A binder for this bacterial phosphoesterase faced a mixed chemical problem. The site combined a cluster of histidines, several arginines, a run of acidic residues and a patch of aromatic side chains. Polar groups give up water when they are buried, so covering such a surface means offering them new partners while also fitting its nonpolar parts.

Target sequence: MLNSRQQLSMFVPVQAAIELEQVRRIVDPVQSSLIPAHITLCREDELGDLPAIRSRLQSLHLPAISLSFAPAEIFYEHGLIMHCVAGEDAFLHLREFVLDSKDIRAQRPHLTLAHSRNPKAPNNSLEVAASLPTPLQLVFPSICLIEQSSNHPWRVLETYEFSDGA

Starting minibinder, 81 residues: MSRRRFKSRRPAREAIQELIDFIDYSDSPDLEEMMFALRRLKKKGVLPDVEIEELEEEAKEFFDAGNNNYNKYIKVLKKYL

Folding the sequences together gives this model.
């Protein structure tokens, strides 16, 4: 049976992601082949009323989300994660807007470099991740509706642009 | 006094919080990944086997292909904090 799931995610812009992708290819080549560097905004269990969510996203008038991340740390076995240290309030307000509710999971934004679910890559280490500038400041210009079928790479179905901050 | 087997609850709470963090910060685990994580929790020996078996049964309920319910399973796990 074909398994598919949809999520909303914010991708790191290509020019800002050059060093991130170099690190991700080394520390988690499996995940790097499936999806670019990103922040998950909403997981599949939050997308029950997808038509309403898409309608709200089509009227999106919020500024781009700016987040800052702490140095990488080990997370759950051989995982590597960068925790958010600035911008979390805007991220929460965006989730509340998208989901049209304040009664939602308190999800903190994070940037995952290596997932413990994948086999540990030979060069997976904090030393490799330490080459990233920190605090790492990123600006996310858009929200993407994405879909994964089985274990294939995620594909972008729709893109919703944030407004310029003016 | 029945304190011969009294255990600190901190190791169990720490292991449960790690599992919650795994769900929140990994790439949206499916049932197979959750069962792997629960087997690792079992190996830590911080919860009775009957409780691990209950968590496994609940994972089978909330993690189904294309219908993973992370919010409900996290609420189950939070009862152990």
């Amino acid at each position: 049976m074909l398994n598919s799931r949809q999520q909303l995610s914010m991708f790191v812009p290509v020019q800002a992601a050059i060093e991130l992708e170099q690190v991700r290819r080394i520390v988690d080549p499996v995940q790097s082949s499936l999806i670019p560097a990103h922040i998950t905004l909403c997981r599949e269990d939050e997308l029950g009323d997808l038509p309403a969510i898409r309608s709200r996203l089509q009227s999106l008038h919020l500024p781009a989300i700016s987040l800052s991340f702490a140095p990488a740390e080990i997370f759950y076995e051989h995982g590597l994660i960068m925790h958010c240290v600035a911008g979390e309030d805007a991220f929460l307000h965006l989730r509340e807007f998208v989901l049209d509710s304040k009664d939602i999971r308190a999800q903190r934004p994070h940037l995952t470099l290596a997932h413990s679910r994948n086999p540990k890559a030979p060069n997976n280490s904090l030393e490799v991740a330490a080459s990233l500038p920190t605090p790492l400041q990123l600006v996310f210009p858009s929200i993407c509706l994405i879909e994964q079928s089985s274990n294939h790479p995620w594909r972008v179905l729709e893109t919703y642009e944030f407004s310029d901050g003016a | 006094m029945s304190r011969r087997r009294f255990k600190s609850r901190r190791p169990a709470r720490e292991a449960i919080q790690e599992l919650i963090d795994f769900i929140d910060y990994s790439d949206s685990p499916d049932l197979e990944e959750m069962m792997f994580a629960l087997r690792r929790l079992k190996k830590k020996g911080v919860l009775p086997d009957v409780e691990i078996e209950e968590l496994e049964e609940e994972a089978k309920e909330f993690f189904d292909a294309g219908n993973n319910n992370y919010n409900k399973y996290i609420k189950v796990l939070k009862k152990y904090l």

All structures and binding changes here came from a computational model, not from measurement. Each variant was made by substituting binder residues in the current lead, the best design up to that point.

## Variant 1: Positions 23 and 65

Given Ile23→Arg and Ala65→Gln, the binder was predicted to bind far worse than the starting design. In helix 1, Ile23 had made a backbone hydrogen bond to target Arg43, while Ala65, in a loop, only grazed target Asn3. The variant could not be placed reliably on the target. Repulsion between arginines was one possible cause, but neither substitution was tested alone.

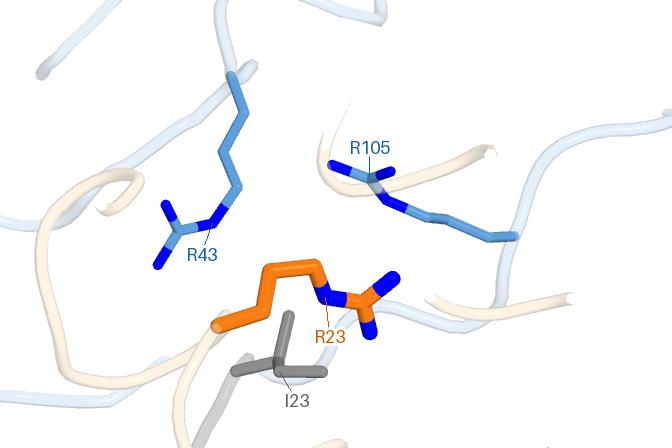
Ile23→Arg, with the old side chain in gray, the new one in orange, and target Arg43 and Arg105 in blue. Here and below, any dashes link polar atoms that lie close in one sampled model; the description keeps to bonds found in a majority of the models.

## Variant 2: Positions 25 and 33

Tyr25→Leu with Glu33→Trp yielded a binder expected to grip about as firmly as the current lead, which stayed in place. Tyr25, in helix 1, had packed against target Phe75, Ile81, His83 and His110; leucine reached all but His83. In helix 2, Trp33 still lay against target Arg117 but lacked glutamate's salt bridge. New contacts elsewhere, including binder Glu18 against target Tyr76, may have offset these losses.

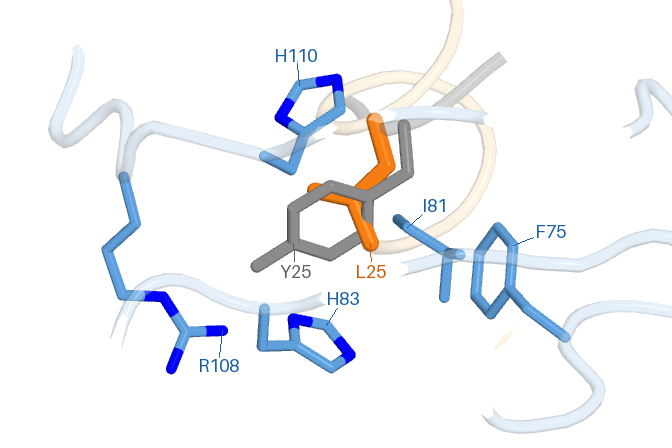
Tyr25→Leu among target Phe75, Ile81, His83 and His110.

## Variant 3: Positions 13 and 23

Arg13→Lys and Ile23→Val were tried, and predicted binding dropped below the current lead's. Arg13, in helix 1, had no stable target partner, and Ile23 had bonded to target Arg43 through its backbone. Valine's weaker preference for helices might have disturbed that geometry, but no dependable complex emerged to show it.

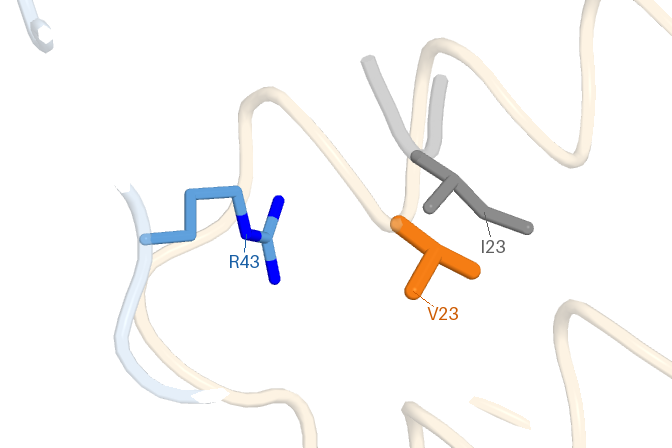
Ile23→Val beside target Arg43.

## Variant 4: Positions 27 and 69

With the loop substitutions Asp27→Gln and Asn69→Tyr, the binder was expected to bind far worse. Asp27 had rested on target His115 and made backbone hydrogen bonds to it and to target Arg117, whereas Asn69 scarcely reached target Asp45. The new binding mode was uncertain, leaving the more engaged position 27 as a suspect only.

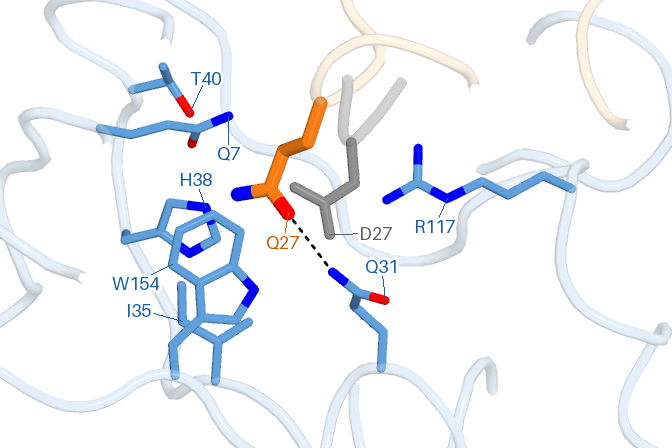
Asp27→Gln near target Gln7, His38, Thr40 and Arg117.

## Variant 5: Position 66

Gly66→Gln gave a modelled grip about as firm as the current lead's and was not retained. This loop position went from brushing target Ser4 to brushing target Met1, Leu2 and Asn3. It probably lay too far out on the rim to matter much.

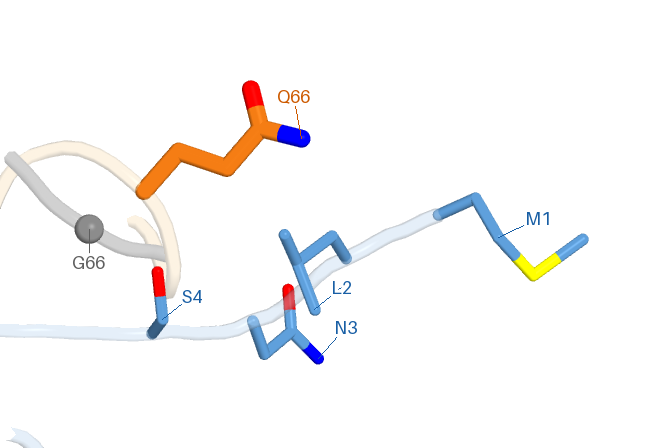
Gly66→Gln beside target Met1, Leu2, Asn3 and Ser4.

## Variant 6: Position 25

When Tyr25→Ala was tried, computed binding held roughly steady, and the current lead was kept. Alanine lost target Ile81 and His83 but still touched target Phe75 and His110, with backbone hydrogen bonds to His110 and Thr112. Binder Phe22 also gained contact with target Phe75. Despite its size, the tyrosine ring apparently contributed little net benefit.

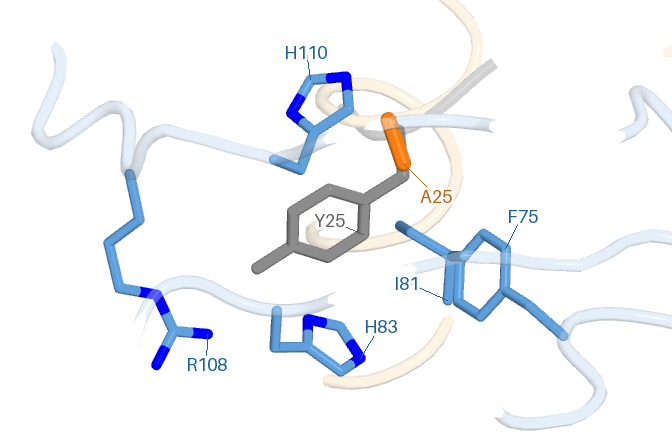
Tyr25→Ala among target Phe75, Ile81, His83 and His110.

## Variant 7: Positions 33 and 68

Given Glu33→Met and Asn68→Lys, the binder was predicted to bind worse. Methionine could not reproduce Glu33's salt bridge to target Arg117, and lysine replaced a loop residue that had hydrogen-bonded to target Glu44. Lysine near glutamate might seem attractive, but charge pairing also needs suitable geometry. Without a trustworthy structure, the cause remained open.

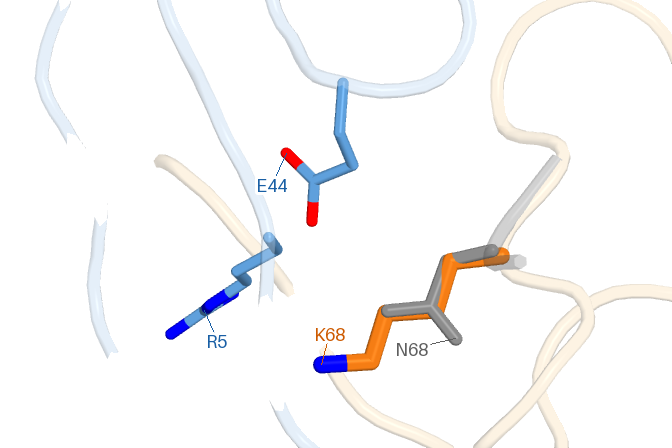
Asn68→Lys near target Arg5 and Glu44.

## Variant 8: Positions 25 and 40

Tyr25→Leu with Arg40→Tyr produced about the same predicted grip, so the starting design remained the current lead. Leucine again lost target His83. In helix 2, Tyr40 gave up arginine's salt bridge to target Glu77 and packed against both Glu77 and its neighbour Tyr76. Added packing may have compensated for the lost charge pair.

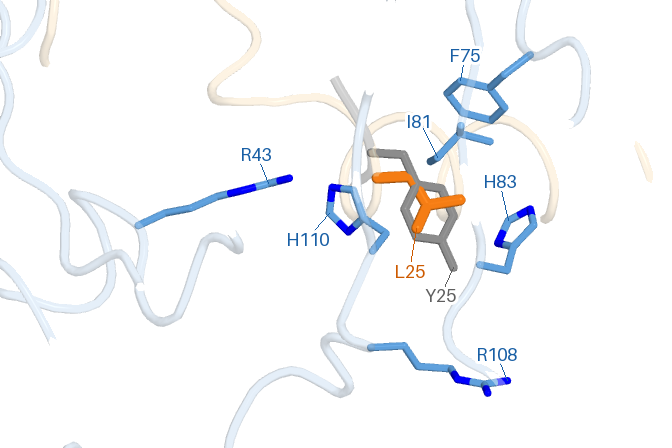
Tyr25→Leu with target Arg43, Phe75, Ile81, His83 and His110.

## Variant 9: Positions 25 and 33

Tyr25→Met and Glu33→Asp were tried, and predicted binding rose; both entered the current lead. Met25 retained target Phe75, Ile81, His83 and His110, whereas leucine and alanine had missed His83. Asp33 preserved the salt bridge to target Arg117, and binder Glu18 gained packing against target Tyr76. Flexible methionine may have fitted better, or the shorter acid may have paired at less cost in mobility, but their effects were not separated.

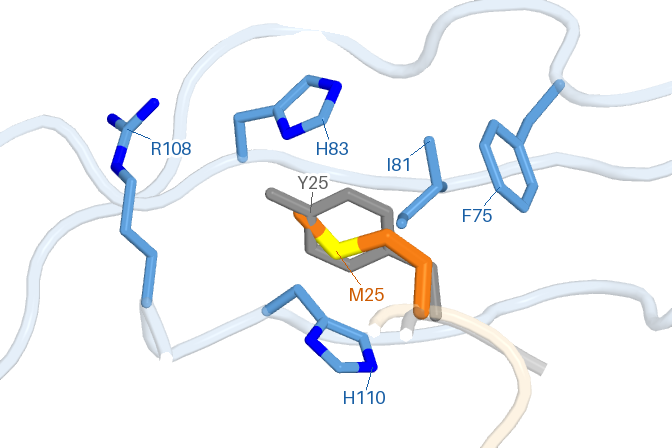
Tyr25→Met among target Phe75, Ile81, His83 and His110.

## Variant 10: Position 36

With Phe36→Trp, the binder was expected to bind better, and it became the current lead. In helix 2, phenylalanine had lain against target Tyr76 and Glu77. Tryptophan kept both and also reached target Ser116. This single substitution earned the credit, probably because its larger ring system extended an existing contact surface.

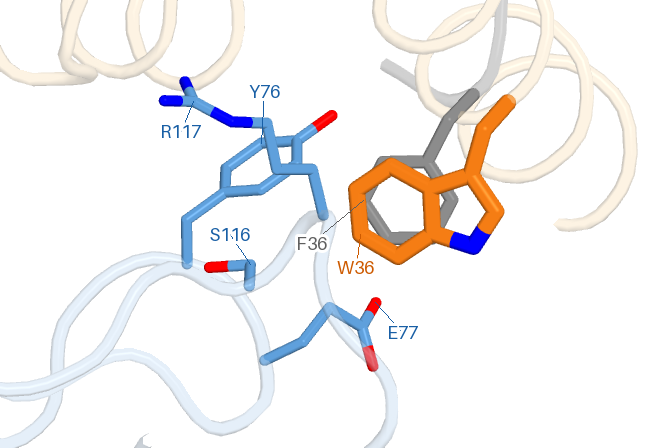
Phe36→Trp beside target Tyr76, Glu77 and Ser116.

## Variant 11: Position 27

Asp27→Asn yielded a binder modelled to grip less firmly than the current lead. Aspartate had hydrogen-bonded to target His38 and packed against target His115. Asparagine lost that packing, although it bonded to target His38, Thr40 and His115. Since the two side chains are similar in size, the result suggested that negative charge near the target's histidines and Arg117 mattered more than extra hydrogen bonds.

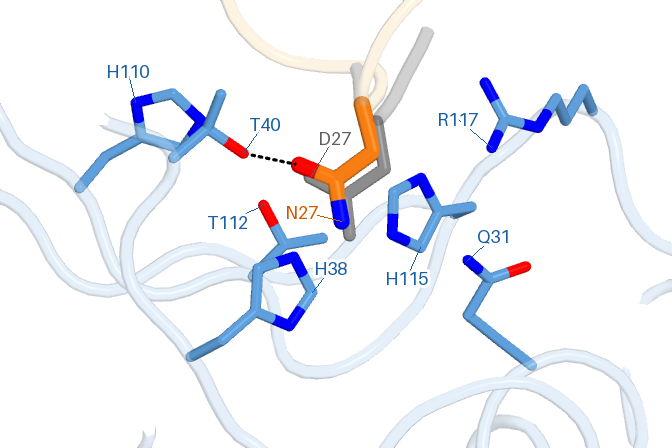
Asp27→Asn among target His38, Thr40, His115 and Arg117.

## Variant 12: Positions 25 and 65

When Met25→Pro and Ala65→Glu were tried, computed binding dropped sharply. Met25 had made backbone hydrogen bonds to target His110 and Thr112, while Ala65 only skimmed the target's N-terminus. Proline lacks a backbone NH and distorts helices, which could explain why it differed from alanine at position 25. No reliable complex was obtained, however, and Glu65 may have contributed.

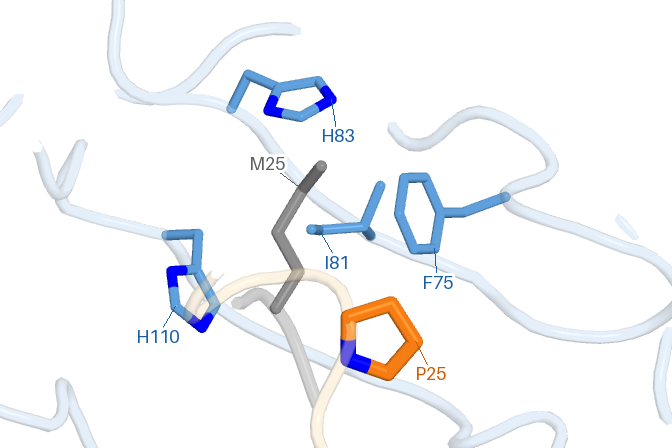
Met25→Pro among target Phe75, Ile81, His83 and His110.

## Variant 13: Positions 70 and 78

Given Tyr70→Phe and Lys78→Glu, both in helix 4, the binder was predicted to bind better, and both were carried forward. Phe70 lost tyrosine's hydrogen bonds to target Arg5 and Glu44 but stayed packed against target Arg43, Glu44 and Asp45. Lys78 had lacked a steady partner, whereas Glu78 formed a salt bridge with target Arg105. That pairing was a plausible source of the gain, though it was not isolated.

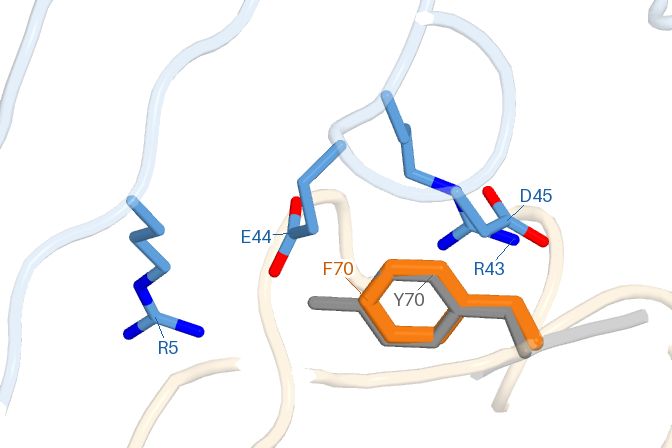
Tyr70→Phe beside target Arg5, Arg43, Glu44 and Asp45.

## Variant 14: Positions 28 and 67

The loop substitutions Ser28→Asp and Asn67→Gly gave a far weaker predicted grip than the current lead's. Ser28 had hydrogen-bonded to target Arg117, made a backbone bond to target Arg5 and nestled against target Trp154; Asn67 had no persistent contact. The variant's placement was unresolved. Aspartate may have fitted serine's space poorly, or glycine may have loosened its own loop.

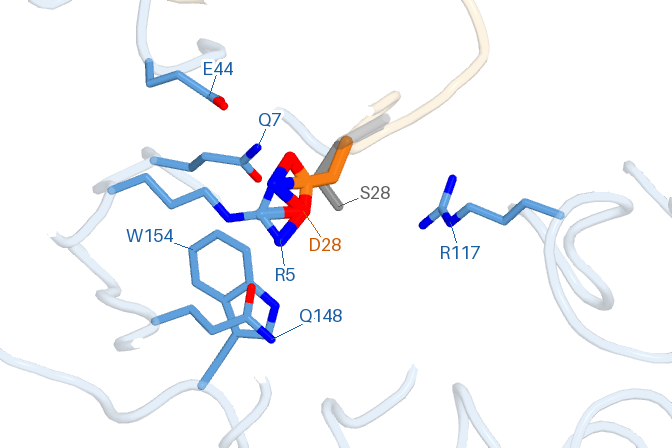
Ser28→Asp near target Arg5, Glu44, Arg117 and Trp154.

## Variant 15: Positions 24 and 50

Asp24→Glu and Val50→Glu were tried, and modelled binding dropped. In helix 1, Glu24 kept the salt bridge to target Arg105 but lost the backbone hydrogen bond to target Gln107. Position 50, in helix 3, had no lasting target contact before or after. The longer acid may have shifted helix 1, although an effect of Glu50 on the fold was also possible.

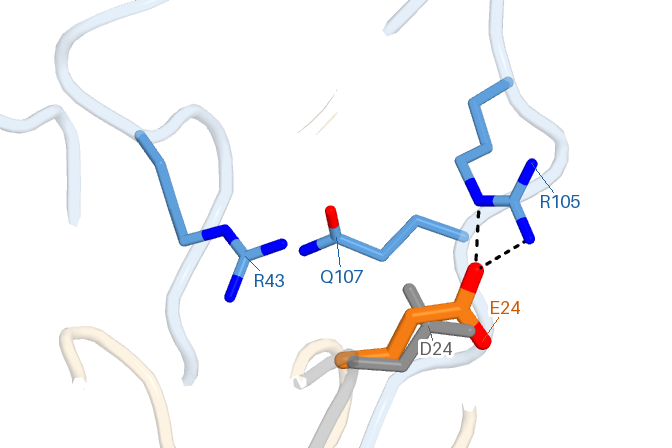
Asp24→Glu near target Arg43, Arg105 and Gln107.

## Variant 16: Positions 18 and 78

With Glu18→Leu and Glu78→Lys, the binder was expected to bind far worse. Leu18, in helix 1, packed against target Tyr76 as glutamate had. Restoring Lys78 removed the salt bridge to target Arg105, and several backbone hydrogen bonds from binder positions 24 to 27 disappeared. This supported a role for Glu78 without clearing Leu18.

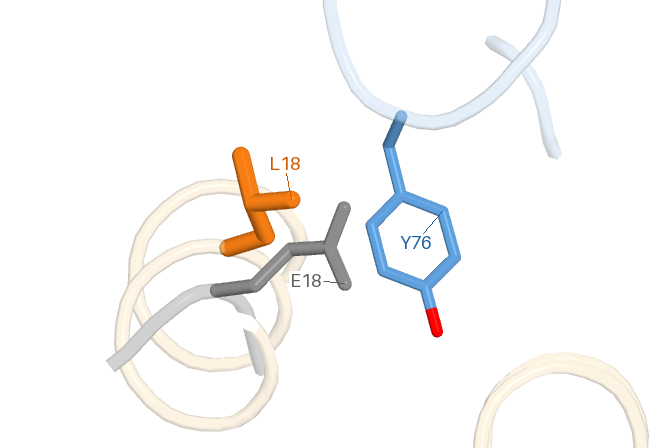
Glu18→Leu beside target Tyr76.

## Variant 17: Positions 26 and 28

Ser26→Leu with Ser28→Arg yielded a binder computed to grip far less firmly. At the end of helix 1, position 26 switched its backbone hydrogen bond from target Arg117 to target Arg43. Arg28 found new bonds to the backbone of target Asn3 and Ser150, but lost serine's bonds and brought positive charge close to target Arg5. Repulsion and added bulk probably outweighed the new contacts.

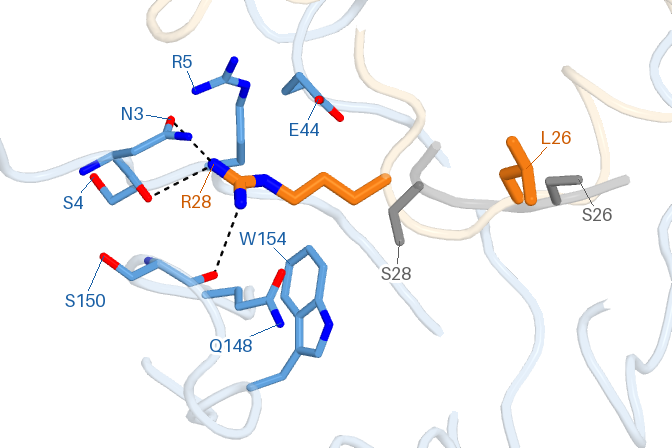
Ser28→Arg and Ser26→Leu with target Asn3, Arg5, Ser150 and Trp154.

## Variant 18: Positions 40 and 70

When Arg40→Glu and Phe70→Val were tried, predicted binding fell steeply. Glu40 replaced the salt bridge to target Glu77 with a close pair of negative charges, plausibly a greater penalty than the neutral tyrosine of variant 8. Val70 still touched target Arg43 and Asp45 but no longer reached Glu44. Either substitution, or both, could have been responsible.

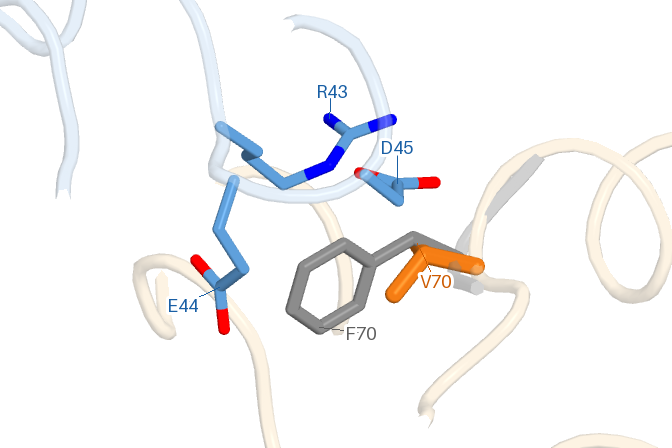
Phe70→Val beside target Arg43, Glu44 and Asp45.

## The resulting design

The best design was variant 13, predicted to bind far better than the start. It carried Tyr25→Met, Glu33→Asp, Phe36→Trp, Tyr70→Phe and Lys78→Glu.

Final sequence: MSRRRFKSRRPAREAIQELIDFIDMSDSPDLEDMMWALRRLKKKGVLPDVEIEELEEEAKEFFDAGNNNFNKYIKVLEKYL

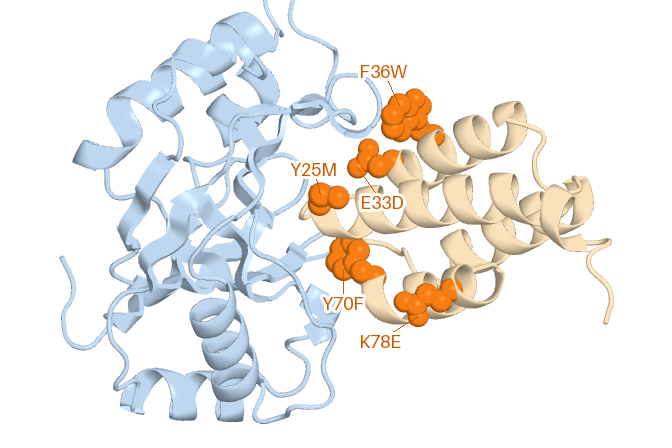
The final complex, with the target in pale blue, the binder in pale orange and side chains that differ from the start as orange spheres.

The predictions favored an interface centred on binder residues 23 to 28, whose backbone hydrogen-bonded extensively to the target. Within that stretch, they favored aspartate at 27, and the best design kept aspartate at 24 and small serines at 26 and 28. Position 25 tolerated several sizes, with flexible methionine covering target Phe75, Ile81, His83 and His110 in the best design.

Around this centre, the predictions favored aromatic packing, with tryptophan at binder position 36 against target Tyr76, Glu77 and Ser116 and, less certainly, phenylalanine at 70 against target Arg43, Glu44 and Asp45. They also favored complementary charges: binder acids at 33 and 78 facing target Arg117 and Arg105, and arginine at 40 facing target Glu77, although tyrosine there was tolerated.

The clearest thing to avoid was neutralizing binder Asp27. On the less direct evidence of paired substitutions, the predictions also disfavored replacing Ile23, proline at 25, larger side chains at 26 and 28, and like charges facing each other across the interface.